Biochemist: The target is a eukaryotic Armadillo repeat-containing protein: MTSAKVVLQVFENYQKSRVGFVQTVAELATKPQNIEALQSAGVMQLLRPLLLDNVPSIQQSAAIALGRLANYNDDLAEAVVNNEILPQLVYSLRHAYHFS

The starting minibinder is: ESNVAFMIFLLNLIMRVIDYLAERLEKKGVEDEELEELVDDVHDASDDLKDALKSGDSSARSALLEFLRKFKKFYKKVMELKEEVEEEEEEEEE

Here is the predicted structure of the unmutated complex.
Amino acid sequence: MTSAKVVLQVFENYQKSRVGFVQTVAELATKPQNIEALQSAGVMQLLRPLLLDNVPSIQQSAAIALGRLANYNDDLAEAVVNNEILPQLVYSLRHAYHFS
Amino acid sequence: ESNVAFMIFLLNLIMRVIDYLAERLEKKGVEDEELEELVDDVHDASDDLKDALKSGDSSARSALLEFLRKFKKFYKKVMELKEEVEEEEEEEEE
Repeated sequence: MTSAKVVLQVFENYQKSRVGFVQTVAELATKPQNIEALQSAGVMQLLRPLLLDNVPSIQQSAAIALGRLANYNDDLAEAVVNNEILPQLVYSLRHAYHFS
Repeated sequence: ESNVAFMIFLLNLIMRVIDYLAERLEKKGVEDEELEELVDDVHDASDDLKDALKSGDSSARSALLEFLRKFKKFYKKVMELKEEVEEEEEEEEE
């Protein structure tokens, strides 16, 4: 297997994994018992760049996951503010409108 | 339709975070008339945008642009006020 072919395979695996990741986090965040585990795993920092993803379904799932986390308690809402996620949320809103 | 529901969900989340930001500054003793007006402006623009999105009205694009304009003013003001609070806290520590 050539080096270029190996890099392409790793990239394809990454793309599949990020779709699975954001879908799984959004689903787990529907249940309060999962939210502390998601917070402990550092999921909020991992979701932040996905708000700028060029695939609309990934942006939507990331925003949904963050919204569910922020709704859980004031500490998580504060984390959203402290991570400066608000401009990314506004970007996601504009982006969702453009593709509608 | 599902995209409109998602945009309304996003907008509601954005407004909740905006309210948290303004509340944090107030709890730190910040009383700024311009910030209060900007929060009101963003809420009004948000309400107009939600109405336009639900109606499927052609005015939704202009409502979105107005919301983005009000948001930029709000966010710039918040960043200025946060910087002032941080400077005051550093001076008190010295």

All structures and binding outcomes here are computed predictions, not measurements.

Swapping Asn3→Ser, Phe6→Ile and Arg61→Val in the binder would impair recognition of the target. True?

Structural biologist: True, predicted recognition suffers. Phe6 rests against target Gln60, Ala63, Ile64 and Ala96, whereas the smaller isoleucine only grazes Ile64. Ser3 and Val61 lose hydrogen bonds to target Ala96 and Tyr97, respectively. The starting design remains the parent.

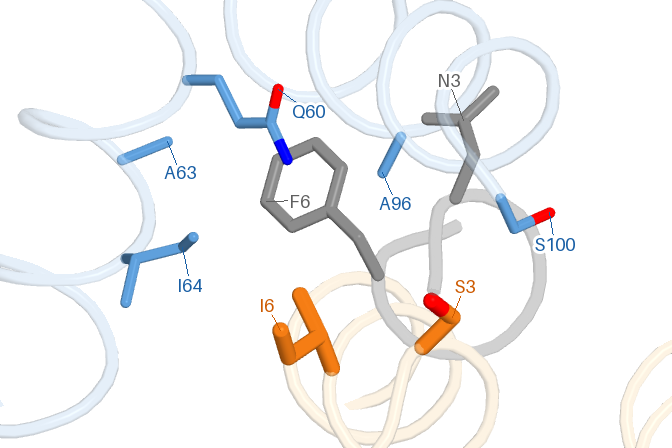
Phe6→Ile and Asn3→Ser, with old side chains gray, new ones orange, and target residues including Ile64 and Ala96 blue. Here and below, any dashes link polar atoms that lie close in one sampled model; the description keeps to bonds found in a majority of the models.

Biochemist: Can Phe6→Tyr with Arg16→Asn out-bind the parent?

Structural biologist: No, a tie is predicted. Tyr6 keeps most of the ring's contacts. The shorter Asn16 gives up hydrogen bonds to target Ala70 and Asn71, apparently at little cost.

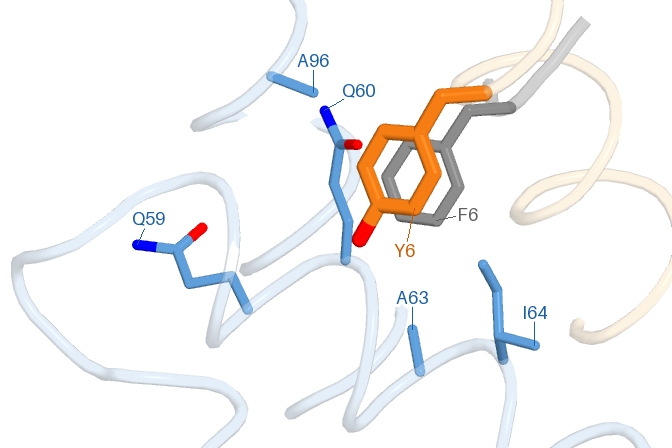
Phe6→Tyr near target Gln60, Ala63 and Ala96.

Biochemist: What's the verdict on Phe6→Tyr with Tyr20→Lys?

Structural biologist: Neutral. Modelled binding is unchanged. Lys20 trades contact with target Val81 for a salt bridge to Asp74, while Tyr6 leaves target Ala63 and Ile64. Gains and losses may cancel.

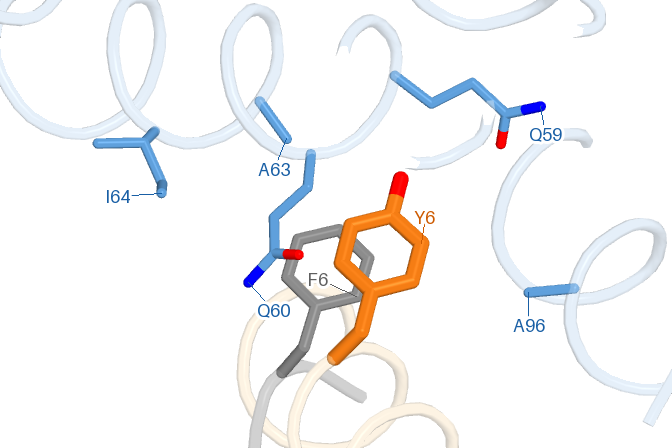
Phe6→Tyr beside target Gln60, Ile64 and Ala96.

Biochemist: How would Leu53→Glu and Tyr75→Met change engagement with the target?

Structural biologist: They weaken predicted engagement. Leu53 lies against target Tyr97, which glutamate scarcely reaches, and Met75 keeps target Leu86 but loses Pro87. Both swaps probably thin the hydrophobic packing.

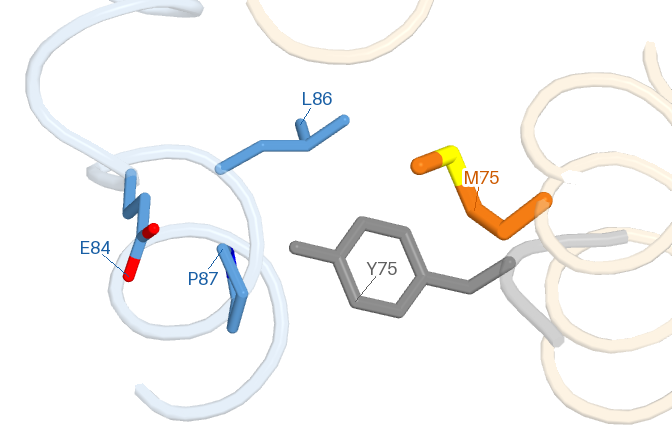
Tyr75→Met near target Leu86 and Pro87.

Biochemist: Would a design with Phe6→Met and Leu13→Gln bind less well than the parent?

Structural biologist: No, about as well, by prediction. Met6 retains target Gln60 and Ala96. Gln13 exchanges packing against target Leu89 for a hydrogen bond to Asn71, while binder Arg16 loses its own bond to that residue.

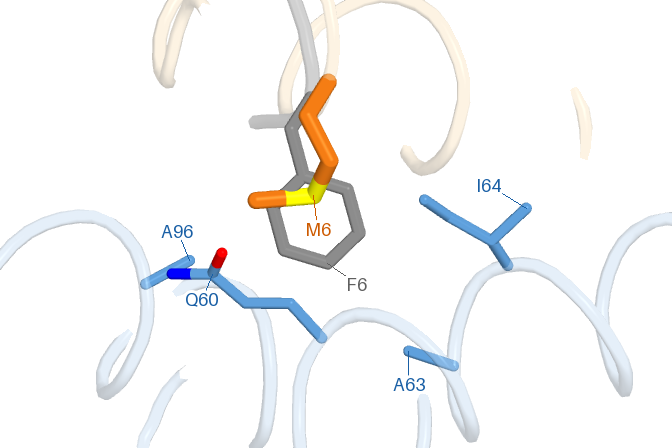
Phe6→Met near target Gln60 and Ala96.

Biochemist: Are Arg61→Val and Tyr75→Leu likely to reinforce the interaction?

Structural biologist: No, they are expected to undermine it. Val61 preserves the contacts with target Tyr97 here, but Leu75 loses target Leu86 and only brushes Pro87. The missing ring may be responsible, although neither swap is isolated.

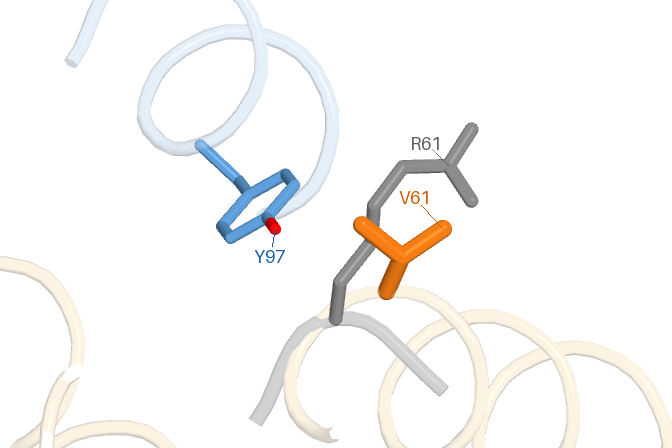
Arg61→Val beside target Tyr97.

Biochemist: Asn3→Val with Tyr20→Leu would impair recognition. True?

Structural biologist: Not true; computed recognition stays steady. Val3 still meets target Ser100 without bonding to Ala96, and Leu20 keeps target Ala77 without Val81. Those lost contacts seem dispensable.

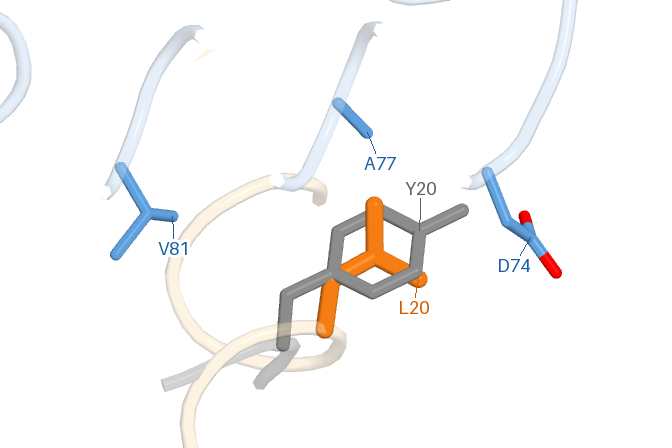
Tyr20→Leu near target Ala77 and Val81.

Biochemist: Can Phe6→Tyr with Leu68→Glu out-bind the parent?

Structural biologist: No, it ties in the predictions. Tyr6 again loses target Ile64. Glu68 keeps leucine's contact with target Arg94 and adds a salt bridge, whose benefit may be offset by the cost of shedding water.

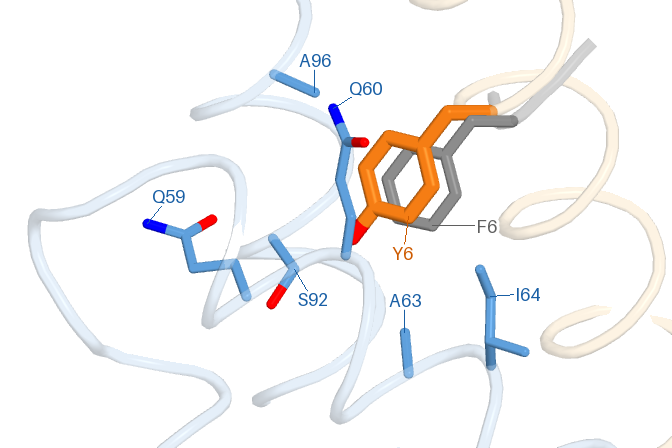
Phe6→Tyr near target Ala63, Ile64 and Ala96.

Biochemist: What's the verdict on Ile14→Asn, Arg61→His and Glu86→Lys?

Structural biologist: Favourable: predicted binding improves, and this becomes the parent. In the first helix, Ile14 touches target Leu86, Leu89, Val90 and Leu93. Asn14 keeps Leu89 and Val90 and hydrogen-bonds to their backbones, plausibly satisfying polar groups within a greasy patch. His61 stays against target Tyr97 without the hydrogen bond, and binder position 86 has no lasting contact either way. No swap earns sole credit.

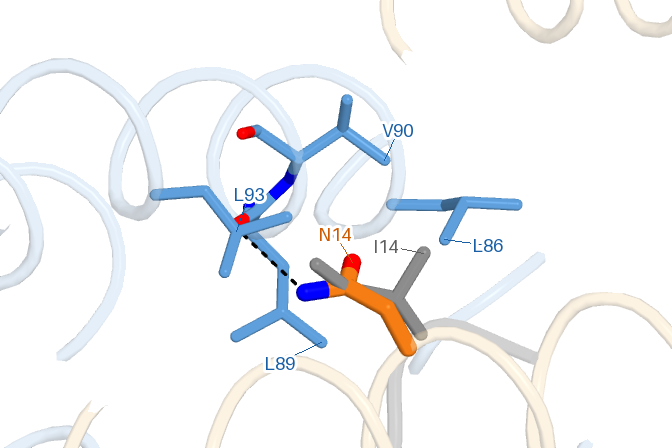
Ile14→Asn among target Leu86, Leu89, Val90 and Leu93.

Biochemist: How would Leu10→Ile and Phe67→Met change engagement?

Structural biologist: They sharply weaken modelled engagement. Ile10 trades target Ser92 for Ala63, and Met67 moves from target Leu93 to Val90. Binder Asn14 loses its backbone bonds, suggesting that the altered shapes disturb the central fit.

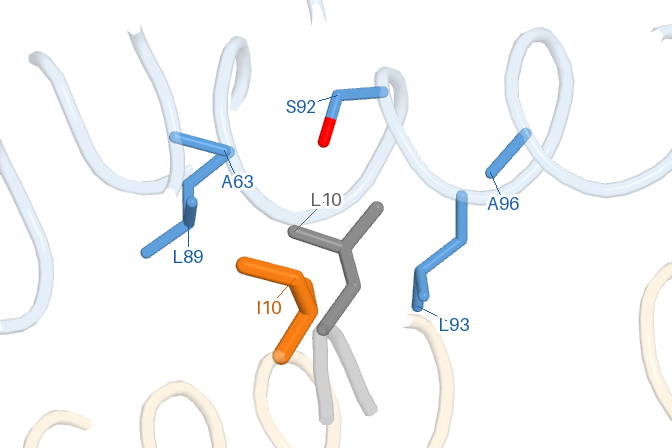
Leu10→Ile near target Ala63, Ser92 and Leu93.

Biochemist: Would a design with Val17→Leu and Tyr20→Lys bind less well?

Structural biologist: No, it is predicted to bind better, so both swaps carry forward. Leu17 adds target Ala77 and Val81 to valine's Val80 and Leu86. Lys20 replaces tyrosine's packing and its bond to target Glu78 with a salt bridge to Asp74. Since Lys20 also appears in an earlier tie, fuller packing by leucine may matter more.

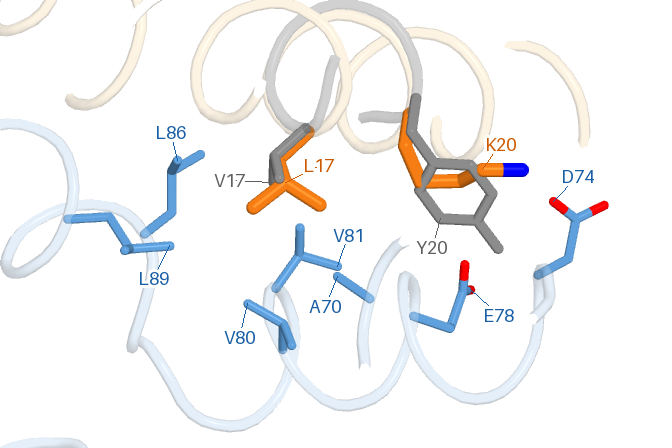
Val17→Leu and Tyr20→Lys near target Asp74, Val80 and Val81.

Biochemist: Are Met7→Arg, Arg16→Met and Tyr75→Trp likely to reinforce the interaction?

Structural biologist: No, they are expected to undermine it severely. Met16 loses the bond to target Ala70, and binder Asn3 its bond to target Ala96. Yet Arg7 gains hydrogen bonds to target Ala96, Tyr97 and Ser100, and Trp75 adds target Leu86, so the contacts don't explain so large a drop.

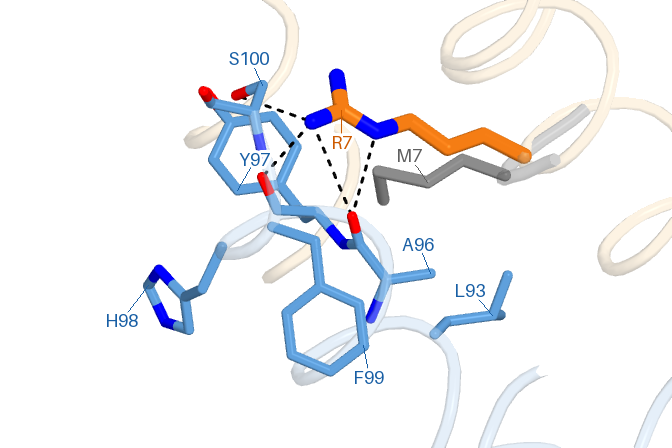
Met7→Arg near target Ala96, Tyr97 and Ser100.

Biochemist: Asn14→Gly with Leu64→Phe would impair recognition. True?

Structural biologist: True, in the predictions. Glycine loses asparagine's hold on target Leu89 and Val90 and may loosen the helix. Phe64 adds target Leu93 and Arg94, but binder His61 leaves target Tyr97.

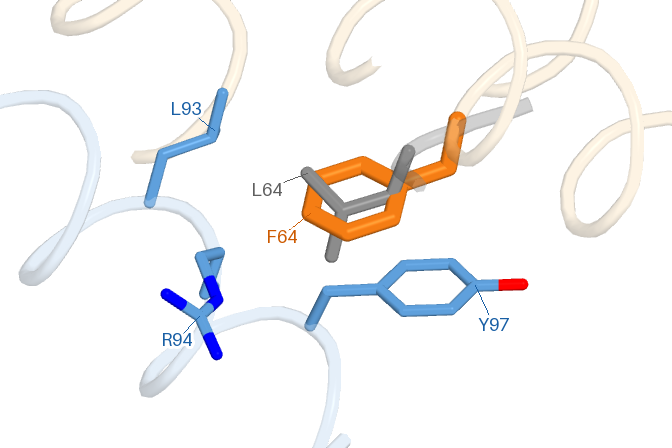
Leu64→Phe near target Leu93, Arg94 and Tyr97.

Biochemist: Can a design with Leu13→Ile, Asn14→His and Leu17→Tyr out-bind the parent?

Structural biologist: No, predicted binding falls far short. The parent's residues cover a patch around target Leu86 and Leu89, where rings may not fit. That is conjecture, since this design cannot be placed reliably.

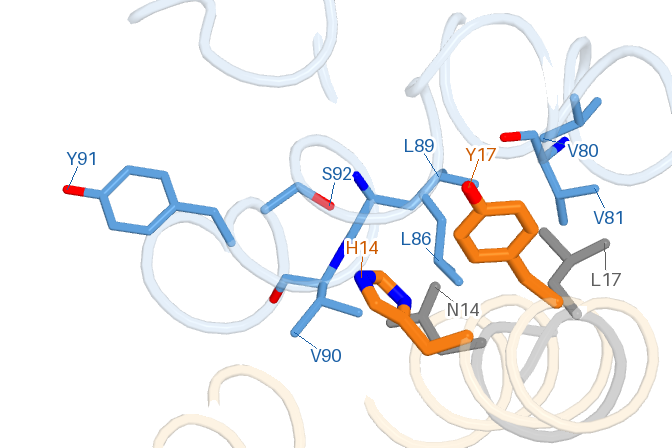
Leu17→Tyr and Asn14→His, laid onto the parent's pose, near target Val80, Leu86 and Leu89.

Biochemist: What's the verdict on Asn14→Arg with Leu68→Gln?

Structural biologist: Unfavourable, with much weaker predicted binding. In the parent, both positions touch target Val90. A long, charged arginine probably suits that patch poorly, but the new arrangement is too uncertain to read.

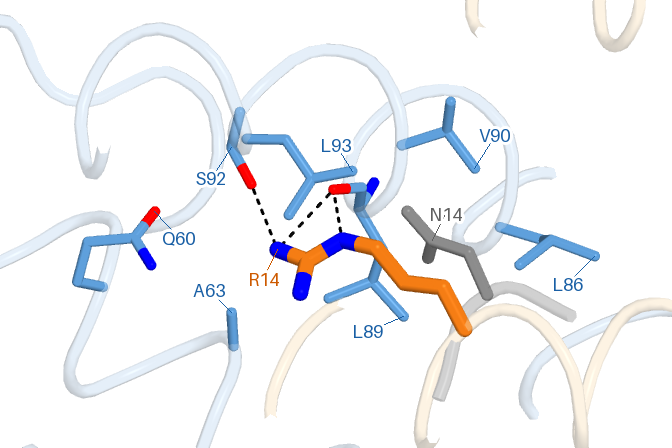
Asn14→Arg with target Leu89 and Val90.

Biochemist: How would Arg16→Lys and Leu64→Phe change engagement?

Structural biologist: They greatly weaken computed engagement. The parent's Arg16 bonds to the backbone of target Ala70, and its Leu64 meets target Tyr97. The swaps look conservative, but no trustworthy complex emerges to explain the loss.

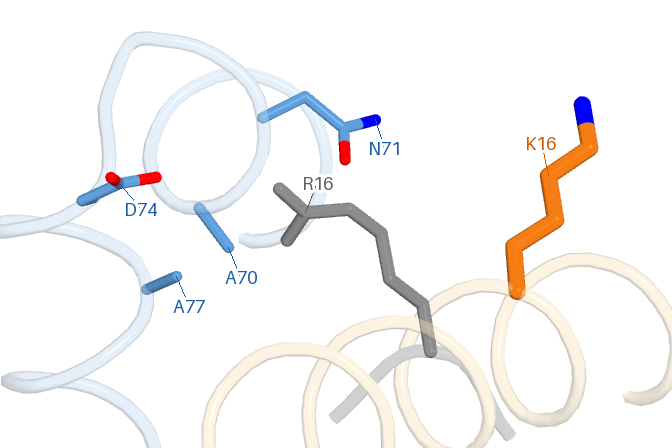
Arg16→Lys with target Ala70 and Asn71.

Biochemist: Would a design with Arg16→Tyr, Arg24→Lys and Leu64→Phe bind less well?

Structural biologist: Yes, far less well, by prediction. Tyr16 touches target Ala70 without bonding, Lys24 keeps the bridge to target Glu78 but loses Asn82, and Phe64 leaves target Tyr97 for Leu93 and Arg94. Phe64 recurs in losing designs, so its bulk is a suspect.

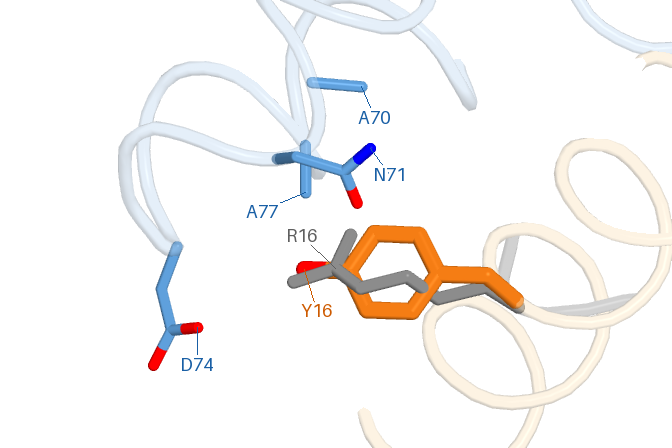
Arg16→Tyr near target Ala70 and Ala77.

Biochemist: Are Phe9→Met and Lys82→Trp likely to reinforce the interaction?

Structural biologist: Yes, reinforcement is predicted, making this the parent. Met9 keeps phenylalanine's contact with target Ile64. In the third helix, Lys82 has no steady target partner, whereas Trp82 lies against target Ala77, Glu78 and Val81. Its broad ring plausibly extends the interface, though Met9 may contribute.

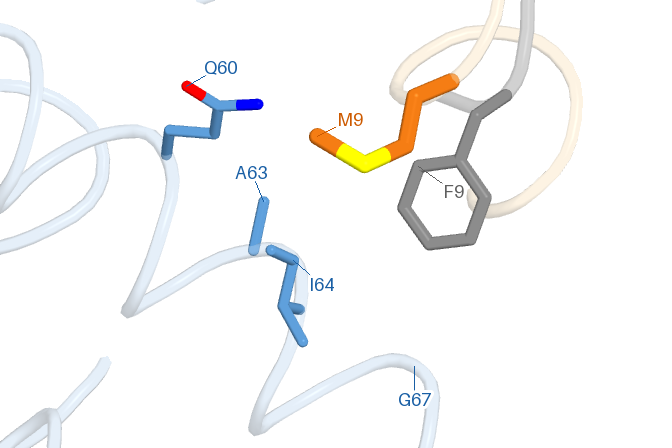
Phe9→Met near target Ile64 and Gly67.

Biochemist: Arg24→Tyr with Leu68→Glu would impair recognition. True?

Structural biologist: Not true; modelled recognition holds steady, and the parent stays. Tyr24 replaces the salt bridge to target Glu78 with a hydrogen bond and packing, while Glu68 trades packing against target Arg94 for a salt bridge.

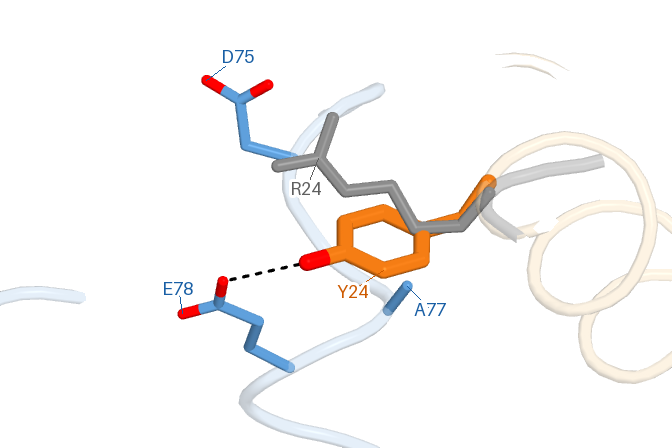
Arg24→Tyr near target Ala77 and Glu78.

Biochemist: Which design is best overall?

Structural biologist: The one carrying Phe9→Met, Ile14→Asn, Val17→Leu, Tyr20→Lys, Arg61→His, Lys82→Trp and Glu86→Lys. It has a confidently modelled interface and is predicted to bind far better than the start: ESNVAFMIMLLNLNMRLIDKLAERLEKKGVEDEELEELVDDVHDASDDLKDALKSGDSSAHSALLEFLRKFKKFYKKVMELWEEVKEEEEEEEE

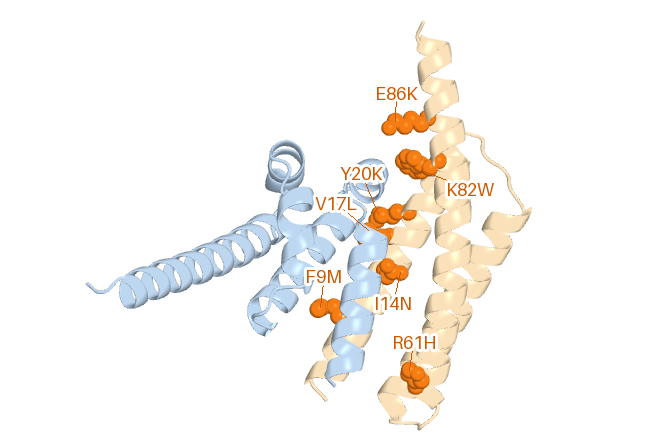
The final complex, with the target pale blue, the binder pale orange and changed side chains as orange spheres.

Biochemist: What does this target want from a binder?

Structural biologist: The predictions favor a closely fitted hydrophobic core: binder Met7, Leu10, Leu64 and Phe67 around target Leu93, binder Leu53 against target Tyr97, and binder Phe71 and Tyr75 over target Leu86 and Pro87. Leucine at binder position 17 and tryptophan at 82 extend that cover toward target Val80 and Val81. At position 14 they favor a compact asparagine that bonds to the target's backbone, at Leu86 in the final design.

Binder positions 3, 20 and 24 tolerate some variety, and 6 accepts tyrosine or methionine, but extra salt bridges bring no dependable gain. The predictions argue against glycine or bulky residues at 14, phenylalanine at 64, valine at 61, and replacing Leu10, Phe67 or Tyr75, although each warning rests on swaps made in combination.